How does a small protein hold on to a surface that is both greasy and charged? Our target is a polymerase nucleotidyl transferase domain-containing protein from Hyphomicrobiales, and the site is a helical stretch rich in tryptophan and tyrosine, flanked by polar loops. A binder has to cover those rings while accommodating the charged groups beside them.

The target sequence is: MLQRQPDFPPLFELGFHHLSMEAIEDKCVNQFPLSSTRKLIMEGFRRFVERLADCGVDGEIWVDGSFTTEKIDPKDIDVVVRCDGTRYNADERYREIVNWVIENQKAELKCDSYALLEYPEGHELHEEGGWWHAYWKVKWGFSREEDPKGIVVVKLEGEPK

We start from this 87-residue minibinder: MIRLFVPSDPDVDDDTIKVKFYYVEKDEDGEFVGHTISVKVDESEVEDDEELKEVAIEKVLERIPEIEEIVELNRDGDPIGRFTLRR

Here is the predicted structure of the unmutated complex.
Amino acid sequence: MLQRQPDFPPLFELGFHHLSMEAIEDKCVNQFPLSSTRKLIMEGFRRFVERLADCGVDGEIWVDGSFTTEKIDPKDIDVVVRCDGTRYNADERYREIVNWVIENQKAELKCDSYALLEYPEGHELHEEGGWWHAYWKVKWGFSREEDPKGIVVVKLEGEPK
Amino acid sequence: MIRLFVPSDPDVDDDTIKVKFYYVEKDEDGEFVGHTISVKVDESEVEDDEELKEVAIEKVLERIPEIEEIVELNRDGDPIGRFTLRR
């Protein structure tokens, strides 16, 4: 017999919510003083983001899952890294860090991680990236019971200022 | 063009089995727009999860006959199959 998983109220209303790492910590960790998991998840996520930034990855990270809900003890944070497909094909160092994302960092960093490779208009893979972009947007923009919910976005700057 | 994304494990609820899928369409302006669709399958219609998936897909295709492509996903969300429909 198949089992239904509980659906928790989202912390963010429908739409993209651009937040700093500090704002994410405030809303998703500091607001849950009884959580036994959220601090460790956030520590893993900070290391995840720092490694991407140190390796020169720029773009957006989309954040979702039970970490962005009222669930007291989520097990991980769900993340999609929007990645430059042209750099992925041409730059071995960039490809190595993106492949690290694709290998899924749930076990080590509590980041259930995926990569979304996007290509510029005119590239043979441009439309494929578009199909997947819309897929992730709808998948994370609705709860399991199809109620609208928000997606948190973190901006990556690939070089120090 | 409309592409249906089909997970390997159905997401079910209650004694009337509700199966949820995602589909993406490319509109007339070239923009990709995502949608959800849910279909209901009676437990009496199916004997296992593979049959449930097949019946649920058929119900989706009846409601949205314009679907031209199906992408099947594993439990991790990776594509494991792609099928073009010509009807």

Every structure and every binding outcome here comes from computation, and nothing has been measured. Each step alters the incumbent, the best design so far, and is judged against it.

What's the likely effect of Y22R/T36K/V71L? Likely no real change. In the incumbent, binder Tyr22 lies against target Tyr135, Val138 and Lys139, Thr36 grazes the target, and Val71 rests on its Trp132. The variant cannot be placed with confidence, so we cannot say what the new side chains do, and the tie is weak evidence that they are tolerated. The starting design stays.

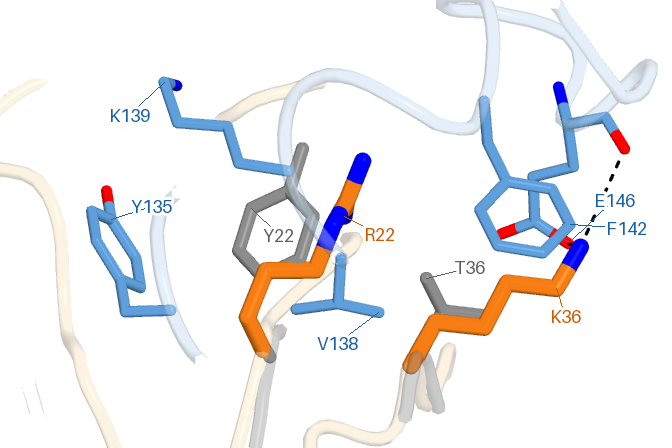
Y22R and T36K near target Tyr135, Val138, Lys139, Phe142 and Glu146, with old side chains gray, new ones orange and target residues blue. In every panel, a dashed line is a polar contact in that particular model; only those that persist from model to model count as bonds in the text.

Is predicted binding better after R82K, or not? Not better; about the same. Arg82, on the binder's sixth strand, forms a salt bridge with target Glu128. Lysine keeps the positive charge but finds no steady partner, which suggests that this bridge contributes little here. We keep the arginine.

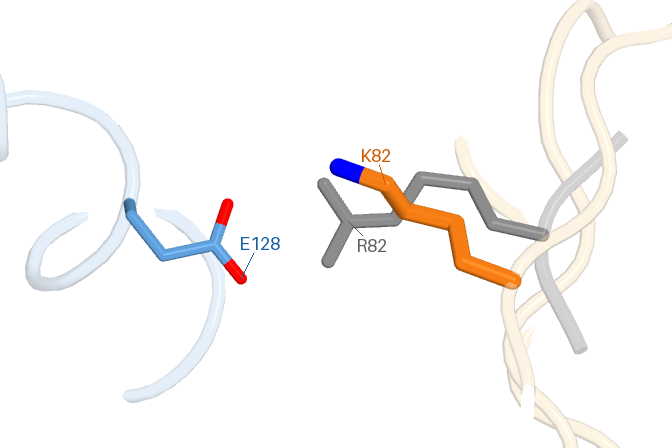
R82K beside target Glu128.

Is D11N/Y22A/H35R likely to be harmful to binding? Yes, likely harmful. Binder Asp11 gives up the charge that pairs with target Arg144, Tyr22 loses its ring, and His35, which only brushes target Val138, becomes arginine. Lost pairing or lost packing could explain the decline, but with three changes and no reliable model of the complex we cannot assign blame. All three are dropped.

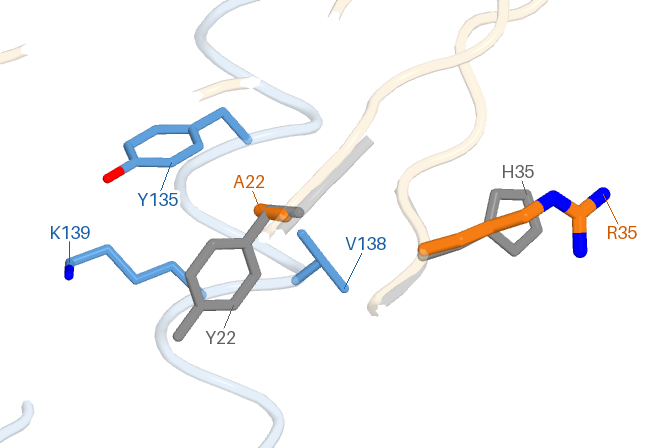
Y22A and H35R near target Tyr135, Val138 and Lys139.

Can you tell me what F32M/H35N does to predicted affinity? It leaves it about unchanged. Phe32, on the binder's fourth strand, covers target Glu127, Gly130 and Trp131, while His35 is peripheral. Methionine might stand in as a flexible hydrophobic group, but the variant's placement is too uncertain to show it. The incumbent stands.

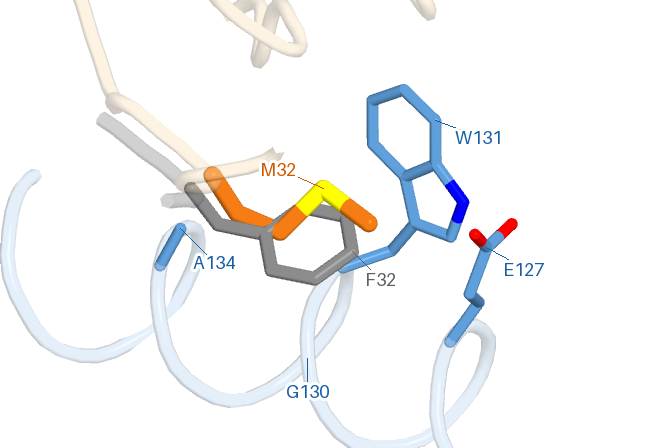
F32M near target Glu127, Gly130, Trp131 and Ala134.

True or false: T36P is predicted to make this a weaker binder? False, it is predicted to be stronger. Thr36, also on the fourth strand, only skims target Val138, Phe142 and Glu146, whereas proline settles against Val138 and Phe142. Its compact, nonpolar ring plausibly suits those two hydrophobic neighbors better than a hydroxyl group does. Pro36 enters the incumbent.

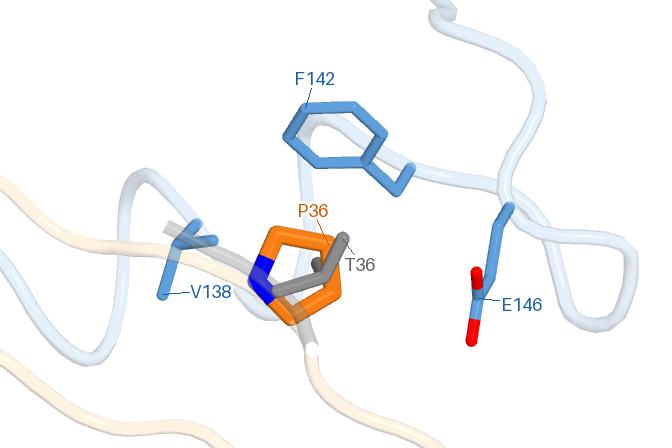
T36P near target Val138, Phe142 and Glu146.

Does G77N make this a better binder? Yes, the prediction says it does. With no side chain, the binder's loop residue Gly77 hardly reaches target Tyr114 and Trp132. Asparagine packs against target Tyr114 and Trp136 and hydrogen-bonds to Tyr135. A small amide can both lie against rings and satisfy a polar group, which probably outweighs the loss of packing between binder Lys20 and target Glu146. We carry Asn77 forward.

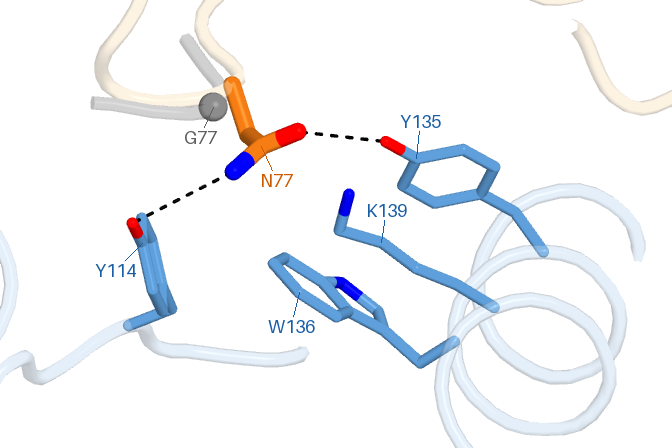
G77N among target Tyr114, Tyr135, Trp136 and Lys139.

What should we expect from D11E/R75I? Likely no real change in binding. Binder Asp11 has a salt bridge to target Arg144, which the longer glutamate merely grazes, and Ile75 loses the faint contact that Arg75 has with target Tyr114. Elsewhere, binder Asn77 lets go of target Tyr135 and Trp136, and the Arg82 bridge opens, while binder Val71 gains packing on target Trp132. The contacts do not explain why so many losses cost so little. Neither change is kept.

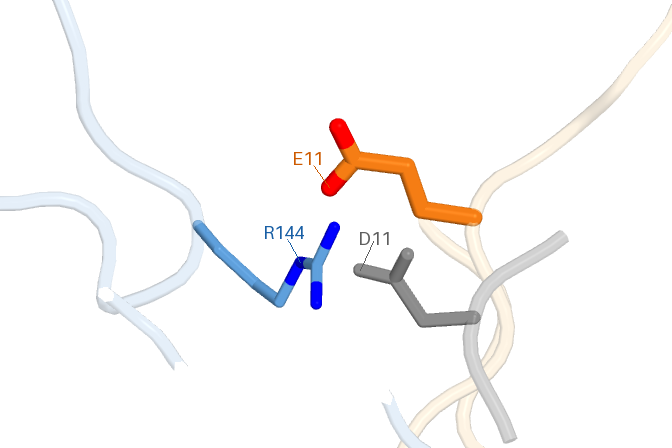
D11E beside target Arg144, with the old binder laid onto the new pose.

Is binding expected to be better after D13I, or not? Better, yes. Asp13, on the binder's second strand, forms a salt bridge with target Arg4. Isoleucine gives that up and leans on target Gln3, while binder Lys20 regains its packing on target Glu146. An exposed ion pair competes with water, so burying some nonpolar surface may be the better bargain. Ile13 joins the incumbent.

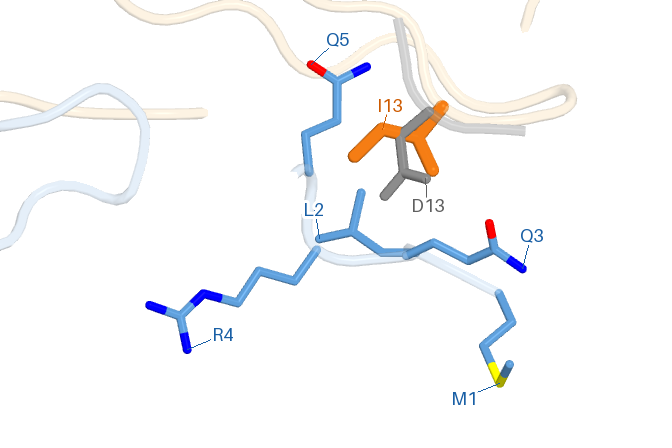
D13I beside target residues Met1 to Gln5, including Gln3 and Arg4.

Is S8Y/K20R likely to hurt binding? No, it is likely beneficial. In a binder loop, Ser8 has no steady contact, and tyrosine only brushes target Met1. On the third strand, Arg20 does what Lys20 does, hydrogen-bonding to the backbone of target Ser143 and packing against Glu146. Such similar contacts leave the gain unexplained, and neither change can claim it alone. Both go forward.

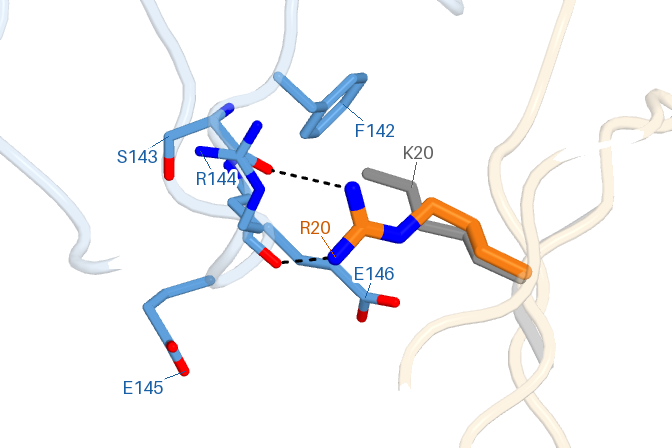
K20R beside the target loop from Phe142 to Glu146.

What does P79E do to predicted affinity? It raises it. Pro79, in a binder loop, rests on target Trp132. Glutamate gives up that packing and puts a negative charge near target Glu128, also negative. Both effects look unfavorable, so the contacts do not account for the result. Replacing proline may let the loop relax, but that is conjecture. The incumbent takes Glu79.

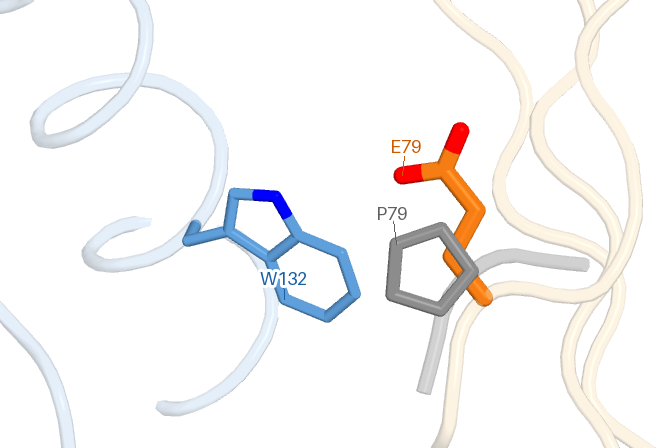
P79E beside target Trp132.

True or false: D76R weakens predicted binding? True, it becomes weaker. The binder's loop residue Asp76 has only a glancing contact with target Tyr114. Arginine packs against that tyrosine, hydrogen-bonds to it and forms a salt bridge with target Asp112. But the binder shifts, and its Asn77 loses the hold on target Tyr135 and Trp136. The new contacts seem to come at the expense of a better overall fit, even with extra packing from binder Val24 and Val71. Asp76 stays.

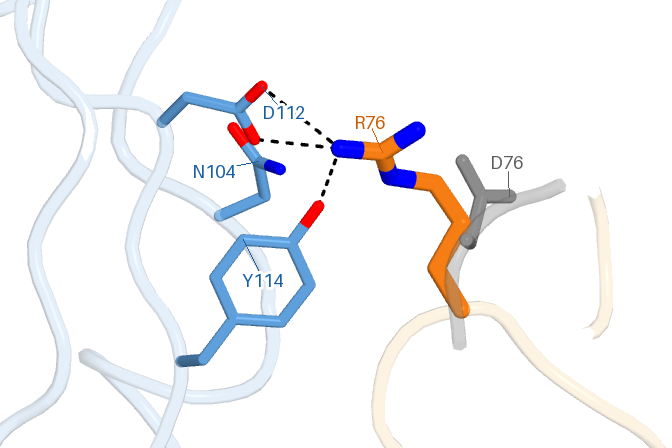
D76R near target Asn104, Asp112 and Tyr114.

Does F32V/S38V/R82N make this a better binder? No, it is predicted to be a far worse one. Binder Val32 touches target Trp131 and Ala134 but leaves Glu127 and Gly130, which phenylalanine covers. Val38 cannot make the hydrogen bond from Ser38 to target Glu146, and Asn82 loses the bridge to target Glu128. The binder also moves, and Asn77 again loses its partners Tyr135 and Trp136. Since R82K sheds the same bridge harmlessly, the other two changes are natural suspects, though neither is tested alone. We keep none of them.

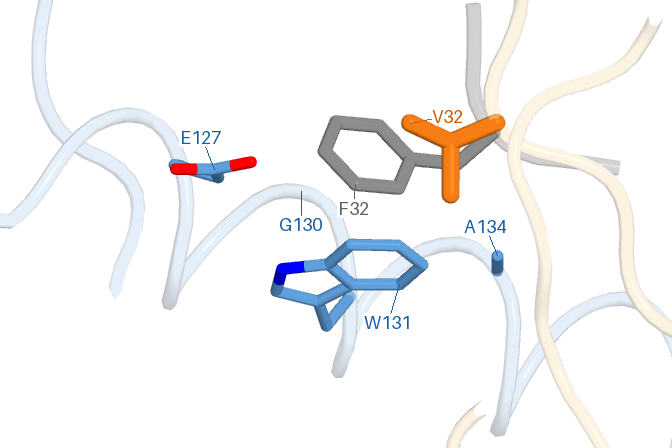
F32V near target Glu127, Gly130, Trp131 and Ala134.

What's the likely effect of R3V? Likely a large loss in binding. Arg3, on the binder's first strand, packs against target Trp131 and forms a salt bridge with Glu128. Valine still touches the tryptophan but cannot pair with the acid. In this design the bridge appears to matter, perhaps because binder Glu79 also places negative charge near Glu128. Arg3 is retained.

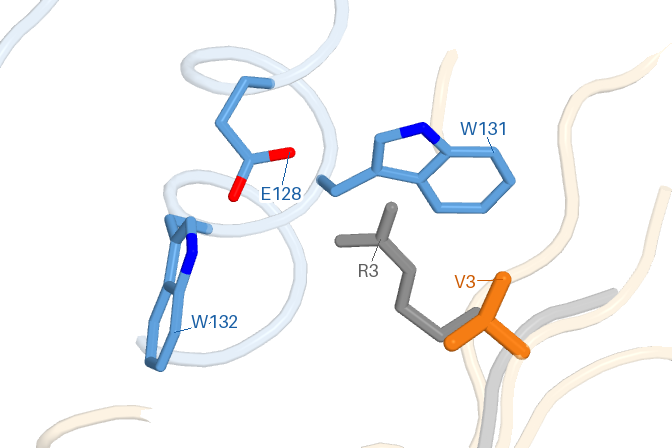
R3V near target Glu128, Trp131 and Trp132.

Is modelled binding better after H35Y, or not? Not better; essentially unchanged. His35, on the binder's fourth strand, just grazes target Val138, and tyrosine does the same. A larger ring presumably offers little where it buries so little of the target. The incumbent keeps histidine.

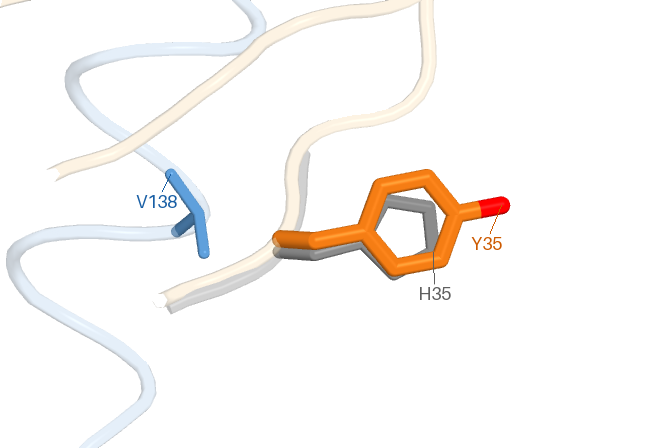
H35Y beside target Val138.

Is M1E/I2L/F5M likely to be harmful to binding? Yes, likely very harmful. All three sit on the binder's first strand. Glu1 still lies on target Trp131, but offers a charged group where methionine offers a nonpolar one. Leu2 loses the faint touch of Ile2 on that ring. Phe5 spans target Trp131, Trp132 and Tyr135, while Met5 reaches only the latter two. Poorer coverage of Trp131 is a reasonable explanation, though we cannot divide the cost among the changes. All are discarded.

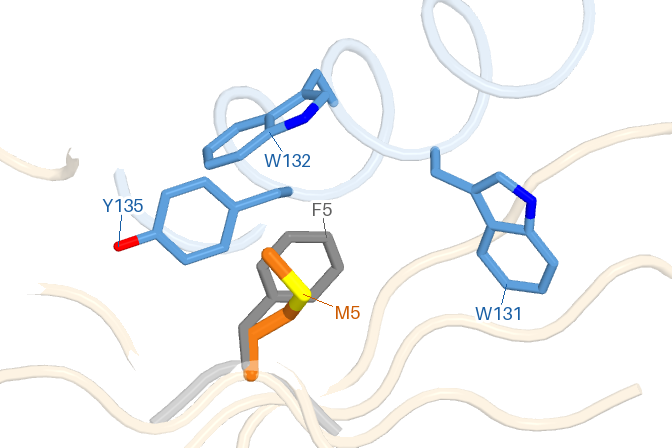
F5M near target Trp131, Trp132 and Tyr135.

Can you tell me what D14G does to expected affinity? It leaves it about where it is. Neither aspartate nor glycine at this binder loop position has a steady contact with the target, so there is probably little for the interface to lose. Asp14 remains in the incumbent.

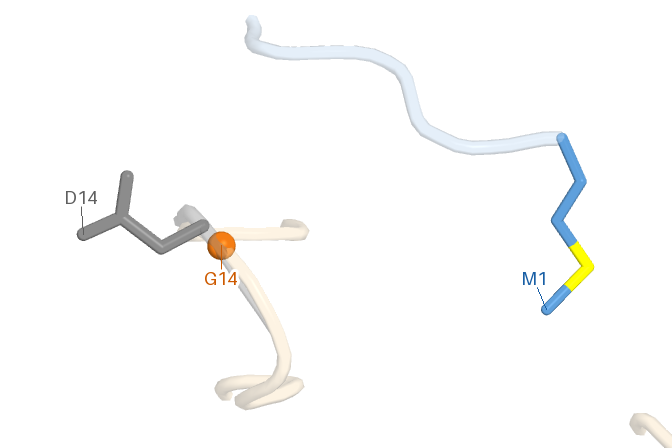
D14G shown with target Met1.

True or false: D14E/E25V/V33H makes this a weaker binder in the prediction? False, it becomes stronger. Yet binder Glu14 makes no steady contact, Val25 skims target Trp131 just as Glu25 does, and His33 loses the slight touch of Val33 on target Ala134. The differences lie elsewhere. Binder Lys18 gains a hydrogen bond to the backbone of target Arg144, Pro36 packs against Glu146, and Val71 against Trp132. Meanwhile binder Asp11 loses its bridge to Arg144, and Arg20 its packing on Glu146. The benefit may be indirect, and no single change can take the credit. All three are adopted.

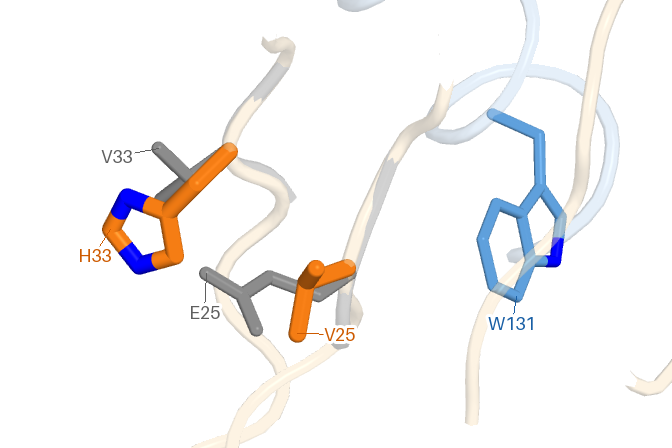
E25V and V33H near target Trp131.

Does R3V/V12M make this a better binder? No, it is predicted to be no different. Binder Val3 again keeps target Trp131 and loses the bridge to Glu128, while Met12, on the second strand, packs against target Gln3, which Val12 only brushes. Recall that R3V alone is very costly in the earlier incumbent. Methionine may compensate, or the three changes adopted since may make the bridge less necessary; we cannot tell which. The incumbent is unchanged.

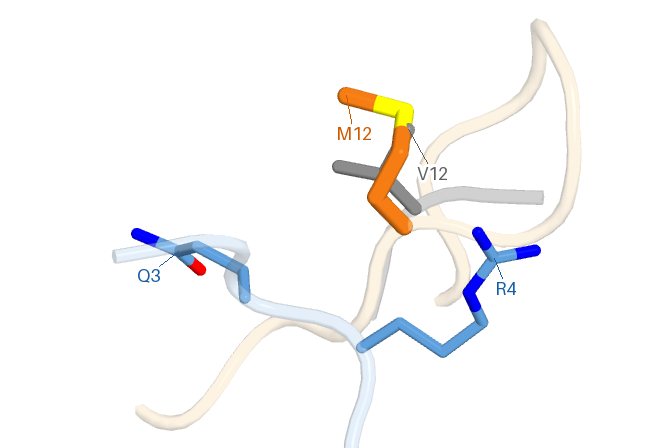
V12M near target Gln3 and Arg4.

The best design overall therefore carries S8Y/D13I/D14E/K20R/E25V/V33H/T36P/G77N/P79E. It is predicted to bind far better than the start, with a confidently modelled interface.

Its sequence is: MIRLFVPYDPDVIEDTIKVRFYYVVKDEDGEFHGHPISVKVDESEVEDDEELKEVAIEKVLERIPEIEEIVELNRDNDEIGRFTLRR

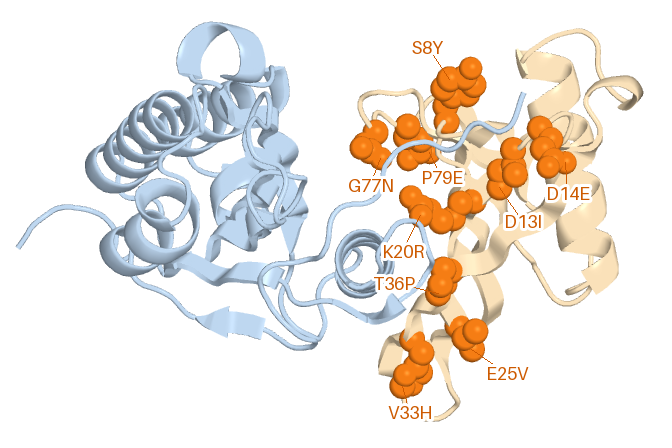
The whole final complex, with the target pale blue, the binder pale orange and the side chains that differ from the start as orange spheres.

So what does this target want from a binder? The predictions favor broad aromatic and hydrophobic coverage of its Trp131, Trp132 and Tyr135, supplied by binder Met1, Phe5, Tyr22, Val24, Phe32, Val71 and Leu73, although none of these is tested alone. They favor proline at binder position 36, against target Phe142, and a small amide at 77, among target Tyr114, Tyr135 and Trp136. Isoleucine at 13 and glutamate at 79 are each preferred on their own, though neither has a clear contact role in the final model.

Around that core, the favored design pairs positive side chains with the target's acids: Lys26 with Glu127, and Arg3 and Arg82 with Glu128. Arginine at 3 is the safer choice, although its importance depends on the rest of the design. Along the target's loop, binder Lys18 and Arg20 hydrogen-bond to the backbone, Ser38 hydrogen-bonds to Glu146, and Asp9 pairs with Arg144.

The predictions argue against arginine at binder position 76, and against combinations that thin the cover over the target's rings or strip several polar contacts together. They give no reason to add bulk at 35. Above all, they favor judging the whole fit, since a new salt bridge can accompany a worse design and a lost one a better design.